# Side-chain replacements in a nanobody designed against GABARAPL1

The target was gamma-aminobutyric acid receptor-associated protein-like 1 (GABARAPL1) from Osteoglossocephalai, a member of the ATG8 family of autophagy proteins. The site was an exposed strand edge flanked by hydrophobic surfaces and ringed with charges. All structures were modeled, so every effect on binding is a prediction, not a measurement.

Target sequence: MSSQYQRSVPVEVRRAEGERVRAKHPDKIPIIVERAQRSRAPELDKKKYLVPSDLTVGQLCFLIRQRVSLRPEEALFFFVNNSLPPSSSPLSAVYEEHHEEDLFLYMTYSNESVYGA

Starting nanobody: EVQLVESGGGVVQPGGSLRLSCAASGFTPSFVIMYWYRQAAGIERELIASIIGKVLKQYVDSVKGRFTISRDNSENTMYLQMNSLRAEDTGLYYCTAAGGDDTGDWLIINYRYWGQGTLVTVSS

This is the structural model for those sequences.
Amino acid sequence: MSSQYQRSVPVEVRRAEGERVRAKHPDKIPIIVERAQRSRAPELDKKKYLVPSDLTVGQLCFLIRQRVSLRPEEALFFFVNNSLPPSSSPLSAVYEEHHEEDLFLYMTYSNESVYGA
Amino acid sequence: EVQLVESGGGVVQPGGSLRLSCAASGFTPSFVIMYWYRQAAGIERELIASIIGKVLKQYVDSVKGRFTISRDNSENTMYLQMNSLRAEDTGLYYCTAAGGDDTGDWLIINYRYWGQGTLVTVSS
Repeated sequence: MSSQYQRSVPVEVRRAEGERVRAKHPDKIPIIVERAQRSRAPELDKKKYLVPSDLTVGQLCFLIRQRVSLRPEEALFFFVNNSLPPSSSPLSAVYEEHHEEDLFLYMTYSNESVYGA
Repeated sequence: EVQLVESGGGVVQPGGSLRLSCAASGFTPSFVIMYWYRQAAGIERELIASIIGKVLKQYVDSVKGRFTISRDNSENTMYLQMNSLRAEDTGLYYCTAAGGDDTGDWLIINYRYWGQGTLVTVSS
């Protein structure tokens, strides 16, 4: 449990928000997206994302690349539980397997393809 | 006010082609996801194609290879090129646009906007 969001927001508050969001938007996936600690990629201006459940990992990656203004030749990799999920996976499938107790899916991005501690 | 207007539907013989258009007004999509759905009589709406930007395209298997989704560079217009049409493609075709709302501490991508549909009939 090393997410910046998790360190700054108590679990009871995060769970209440996750429950509220999932009840109000059952068709959407609540995601915390943060930069990997050692990455030199630009930092996002927001951490909380609420996206359609049929959006794929690749589509989310594309949206994040545009938001941090990466050039086409610059690499960006997304990680869930220190693993690279397949880009064709719908976020609903990733969520079902990997959401945490607060009902958020946690993802990190990095300019490197190996998630290091 | 955001509005979506579909056009280009009509009656066509099996094996024929149609090109549908979806014109969006009232917002400028920099991160808008656009989709095509279709609805046959008595059946719920079916997602058939999606596009993010101009490049990231996805299709359901039943239309893959026959339908092509595309989008104008600087316009809020999306297209669906439908080739090799079959009787089972008959239905009302809707476009949707998902806009990003980033005014709070969330970025929310919504399916908030629907058109009224354009009818496609494939019959001999």

Numbering is sequential along each chain, with no antibody scheme. In the starting design, CDR3 residues L107 and I109 paired their backbones with target K48 and L50, while binder W106 lay among target E17, V21, P30 and F104. CDR1 and CDR2 covered the target helix bearing Q59, F62 and L63. Each mutant was compared with the reference, the best design up to that point.

## I52V/G53L/A98R/Y111E

Binder I52 touched target Q59 and F62, and binder Y111 met target P52 and D54; G53 and A98 had no steady partners. The mutant was a better predicted binder and became the reference. V52 added target L63, L53 reached target F62, L63 and Q66, and R98 took over tyrosine's partners, salt-bridging target D54. These gains probably outweighed placing E111 near the like-charged target D27.

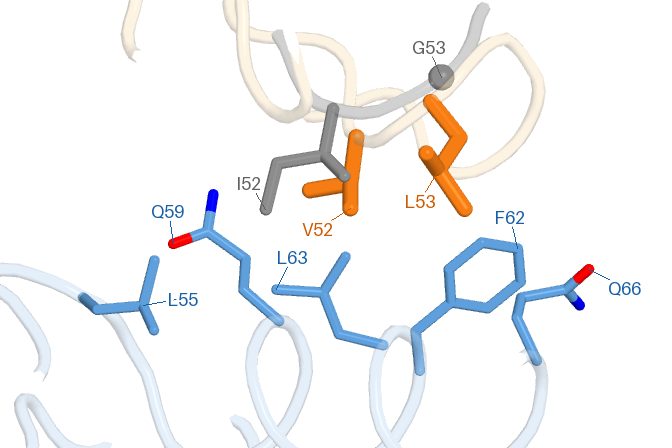
I52V and G53L near target Q59, F62, L63 and Q66, with old side chains gray, new ones orange and target residues blue. Each close-up shows one of several predicted models, with close polar atoms joined by dashes; the text counts only contacts that most of the models share.

## S50G/G104D/I108L

Binder S50 hydrogen-bonded to target Q59, G104 made a backbone bond to target K46, and I108 rested against target L50. The replacements were predicted to be very harmful. No reliable complex emerged, leaving the cause unclear.

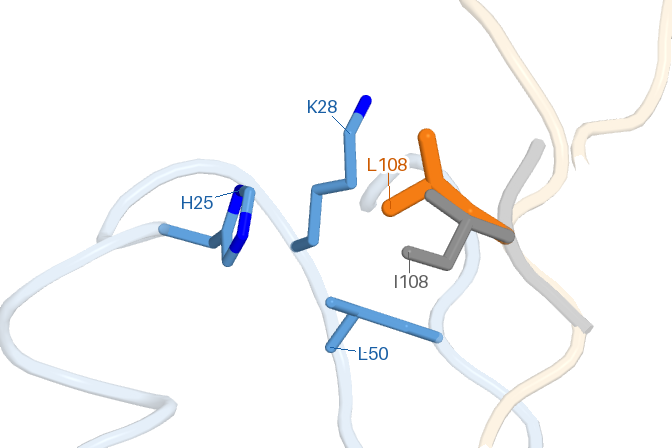
I108L beside target H25, K28 and L50.

## Q58E/G104P/W106Y

Binder Q58 bonded to target Q59 and G104 to target K46, while W106 filled its pocket. The combination was predicted to be neutral and was not kept. E58 lost its hydrogen bond, whereas P104 retained its own. Y106 still bonded to target E17 but fell short of P30 and F104, suggesting that a smaller aromatic could serve.

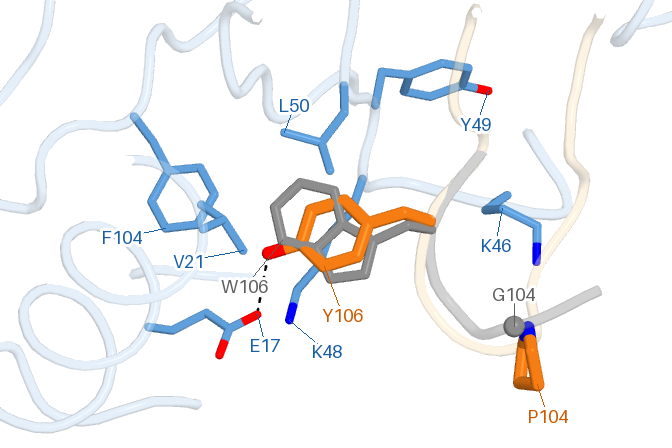
W106Y and G104P among target E17, V21, K46 and F104.

## L53F/I108V/I109F

Binder L53 lay on the helix, I108 on target L50, and I109 against target V51 and P52. This mutant underperformed in silico. F53 and V108 kept the same partners; F109 reached target L63 but lost a backbone bond to target K28. The bulkier ring may have shifted the paired strand.

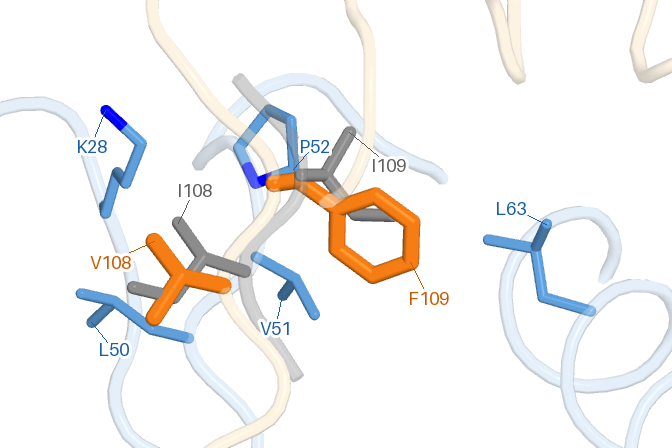
I109F and I108V with target K28, L50, P52 and L63.

## V32L/V52L/D105G/L107I

Binder V32 and V52 faced target L63, D105 salt-bridged target K48, and L107 touched target Y49 and R67. Together, the replacements were predicted to impair binding. L52 lost target L63, and G105 could not form the salt bridge. Binder D102 and G104 also lost polar contacts, perhaps because glycine loosened the loop.

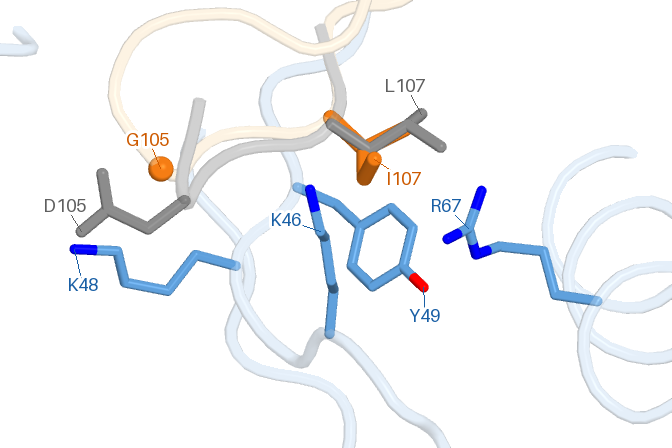
L107I and D105G near target K46, K48, Y49 and R67.

## D105T/W106Y/L107P

Binder D105 paired with target K48, W106 occupied the pocket, and L107 bonded to the target strand. The result was a far poorer predicted binder, with no dependable placement on the target. Proline lacks the backbone NH used in strand pairing, making L107P the likeliest cause.

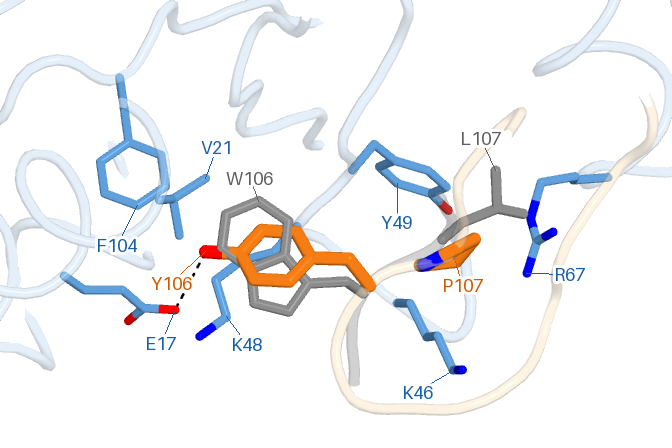
W106Y and L107P with target E17, V21, K48 and Y49.

## V55E/L107V

Binder V55 touched target F62, and the L107 side chain met target Y49 and R67. The pair was predicted to be beneficial and entered the reference. E55 stayed against target F62, while V107 preserved strand pairing and exchanged target R67 for K46. Valine's preference for strands may have helped, as might added negative charge near a partly basic site.

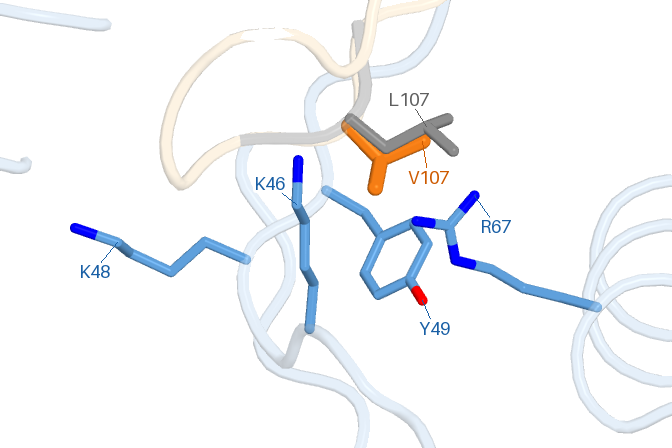
L107V among target K46, K48, Y49 and R67.

## W106Y/I108V

Binder W106 reached target P30 and F104 within the pocket, and I108 contacted target L50. The pair was predicted to be deleterious. Y106 lost P30 and F104, although V108 added target K28. Shrinking both neighbors at once may have left the packing too loose.

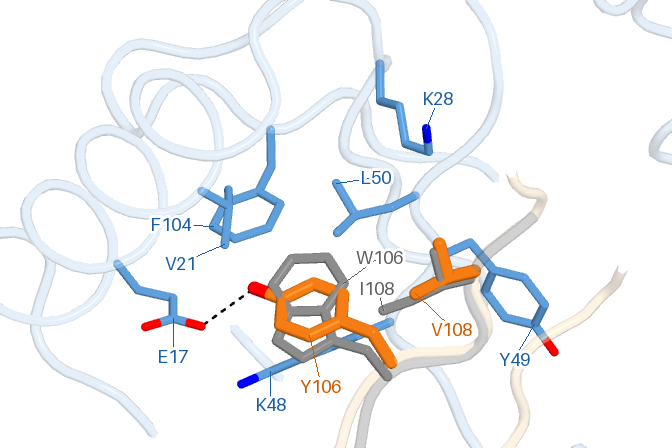
W106Y and I108V near target E17, K28, L50 and F104.

## I33V/W106Y/I108V

Binder I33 grazed target L55, while W106 and I108 both touched target L50. This mutant underperformed the reference by a wide margin in silico. Y106 lost target L50 as well as P30 and F104, and binder L56 and Q58 let go of target Q59. The additional replacement may have altered how the nanobody sat across the site.

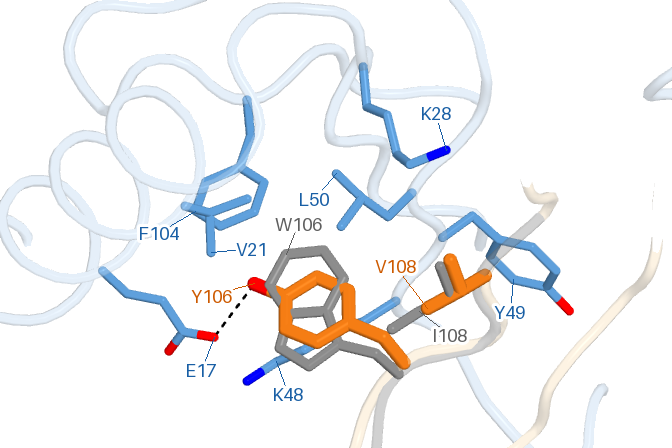
W106Y and I108V with target V21, K28, Y49 and L50.

## I33L/I108Y/I109R

Binder I33 lay near target L55, I108 touched target L50, and I109 made backbone bonds to target K28 and L50. The replacements were predicted to impair binding severely. L33 gained contacts, but Y108 moved to target Y49 and L63, and R109 lost those backbone bonds. A large ring and a charge apparently could not fit the original strand arrangement.

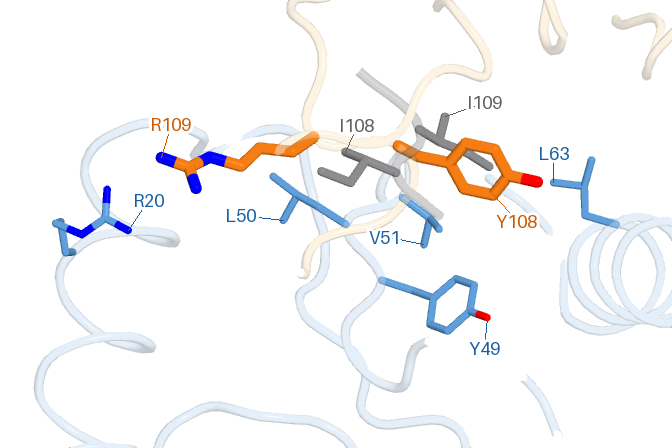
I109R and I108Y near target Y49, L50 and L63, with the old binder superimposed on the new pose.

## E55R/I108V

Binder E55 leaned on target F62, and I108 on target L50. The mutant was a much poorer predicted binder. Both contacts survived, and binder D102 approached the like-charged target D45, which hardly explained so large a loss. The charge reversal may have been unfavorable near the target's basic residues.

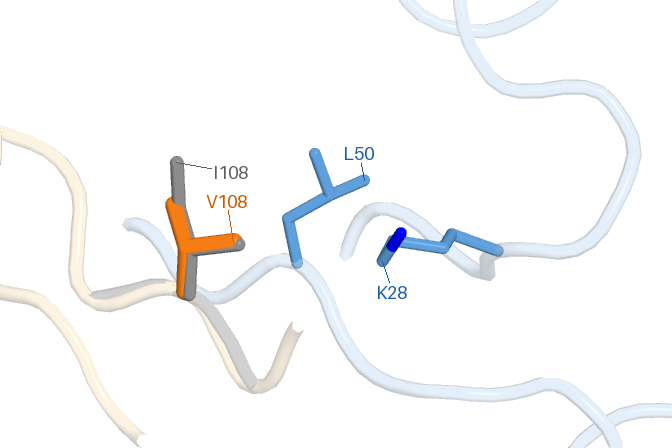
I108V beside target K28 and L50.

## G104A/I109A

Binder G104 bonded to target K46, and I109 touched target P52. The two alanines were predicted to be strongly deleterious. A109 kept its partners, but A104 lost the bond, and binder V52 and L53 shed some helix contacts. Less hydrophobic bulk at position 109 may also have contributed.

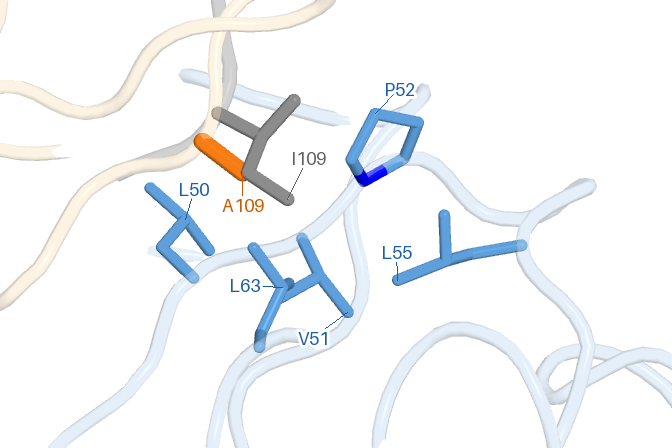
I109A among target L50, V51, P52, L55 and L63.

## G100M/W106Y/N110S

Binder G100 had no steady partner, W106 filled the pocket, and N110 brushed target K28. The mutant outperformed the reference in silico and replaced it. Y106 bonded to target E17 and this time retained F104, while binder I108 gained target K28. M100 and S110 made only glancing contacts, so they may have acted through loop shape, but no replacement could be credited alone.

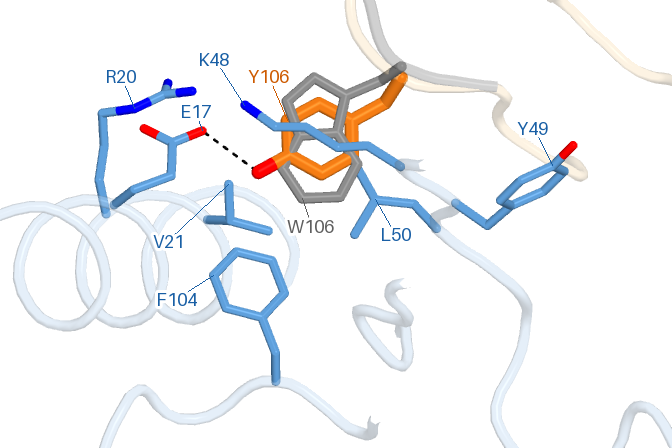
W106Y among target E17, V21, K48, L50 and F104.

## I108V/R112E

Binder I108 touched target K28 and L50, and R112 salt-bridged target D54. The pair was predicted to be harmless but was not carried forward. V108 kept its partners, while E112 faced a like charge. A new salt bridge from binder D102 to target K46 may have compensated.

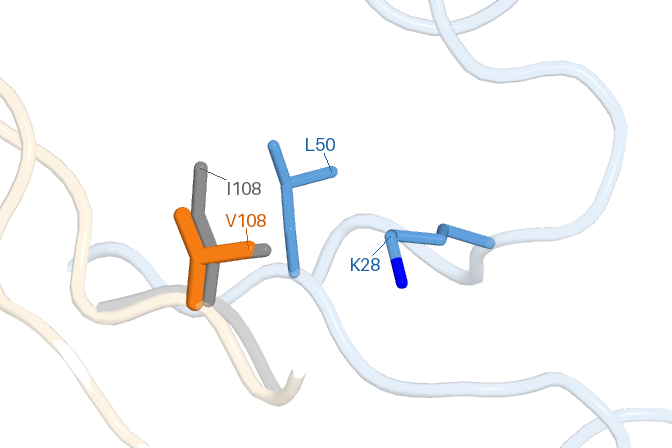
I108V with target K28 and L50.

## I33V/K54E/R112E

Binder I33 contacted target L63, K54 had no steady partner, and R112 paired with target D54. Predicted binding was essentially unchanged, and the reference stayed. V33 only skimmed the target, E54 remained free, and E112 lost the salt bridge. Binder D102 again paired with target K46, possibly offsetting that loss.

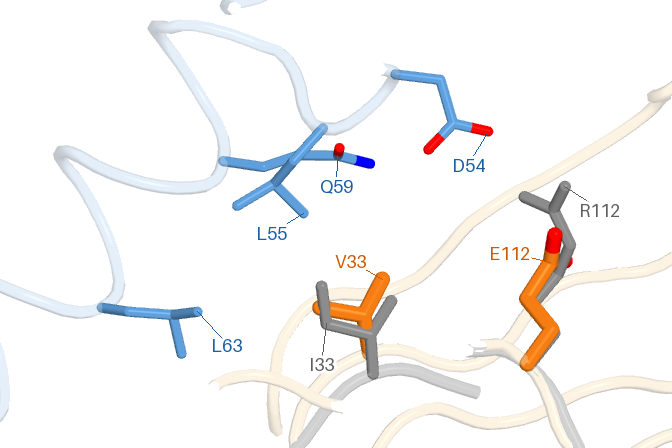
I33V and R112E near target D54, L55, Q59 and L63.

## G104A/I108L/I109L

Binder G104 bonded to target K46, while I108 and I109 covered target K28 and L50 through P52. These replacements were predicted to be highly harmful. Strand pairing survived, but binder D102 and A104 lost their bonds to target K46, D105 its salt bridge, and Y106 its contact with target F104. Small shape changes seemed to have spread along the loop.

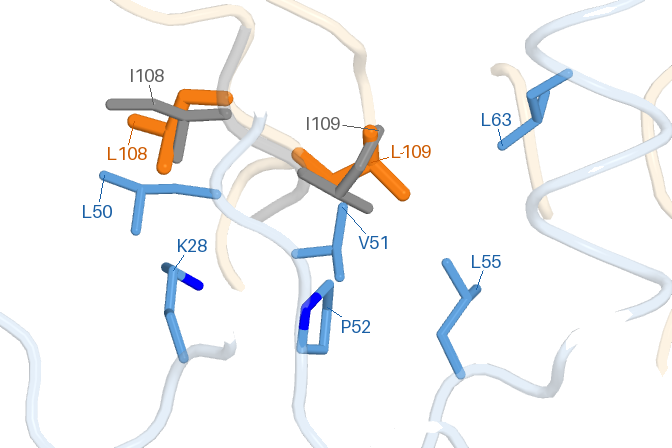
I109L and I108L with target K28, L50, P52 and L55.

## S50P/L56N/I109L/E111D

Binder S50 grazed target Q59, L56 touched target F62, I109 met target V51 and P52, and E111 salt-bridged target K28. This mutant was a poorer predicted binder. N56 and D111 kept their partners, P50 had none, and L109 traded target V51 for L55 and L63. Binder V52 and L53 lost helix contacts, perhaps because proline distorted CDR2.

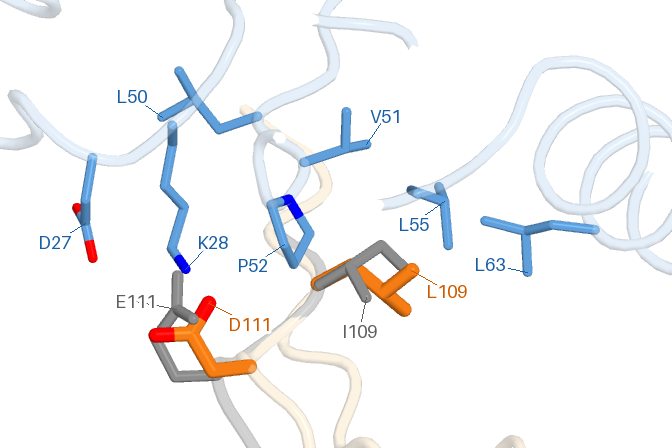
I109L and E111D near target D27, K28, V51, P52 and L55.

## I52V/G53L/V55E/A98R/G100M/W106Y/L107V/N110S/Y111E

The best design carried these nine replacements and was a far better predicted binder than the starting nanobody, with a confidently modeled interface.

Final sequence: EVQLVESGGGVVQPGGSLRLSCAASGFTPSFVIMYWYRQAAGIERELIASIVLKELKQYVDSVKGRFTISRDNSENTMYLQMNSLRAEDTGLYYCTARGMDDTGDYVIISERYWGQGTLVTVSS

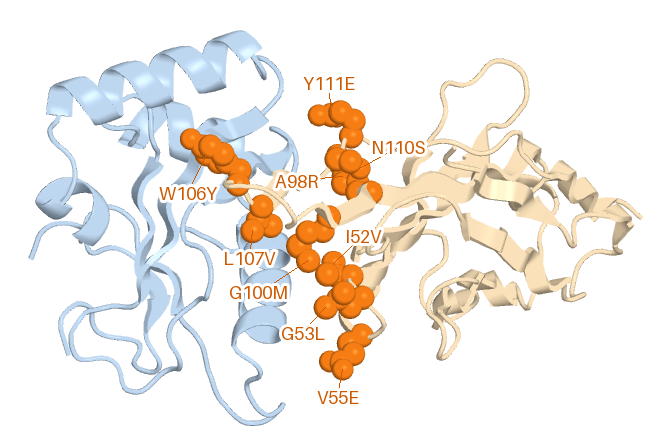
The final complex, with the target pale blue, the binder pale orange and side chains that differ from the start as orange spheres.

## What the target wanted from a binder

The predictions favored a CDR3 strand paired with target K48 and L50, carrying beta-branched hydrophobic residues at binder positions 107 to 109. Every mutant that replaced I109 fared worse, though none changed it alone, and I108V was tolerated only once. Position 106 suited an aromatic able to hydrogen-bond to target E17: tryptophan, or tyrosine in the right loop context.

On the target helix around F62 and L63, the models favored aliphatic side chains at binder positions 52 and 53. At the rim, binder D102, D105 and E111 paired with target R67, K48 and K28, respectively. Binder R98 and R112 both met target D54, although R112 appeared dispensable.

Because replacements came in groups, the cautions remained inferences. The predictions argued against proline at binder positions 50 and 107, leucine or tyrosine at 108, arginine at 55, alanine or aspartate at 104, and removal of the acid at 105.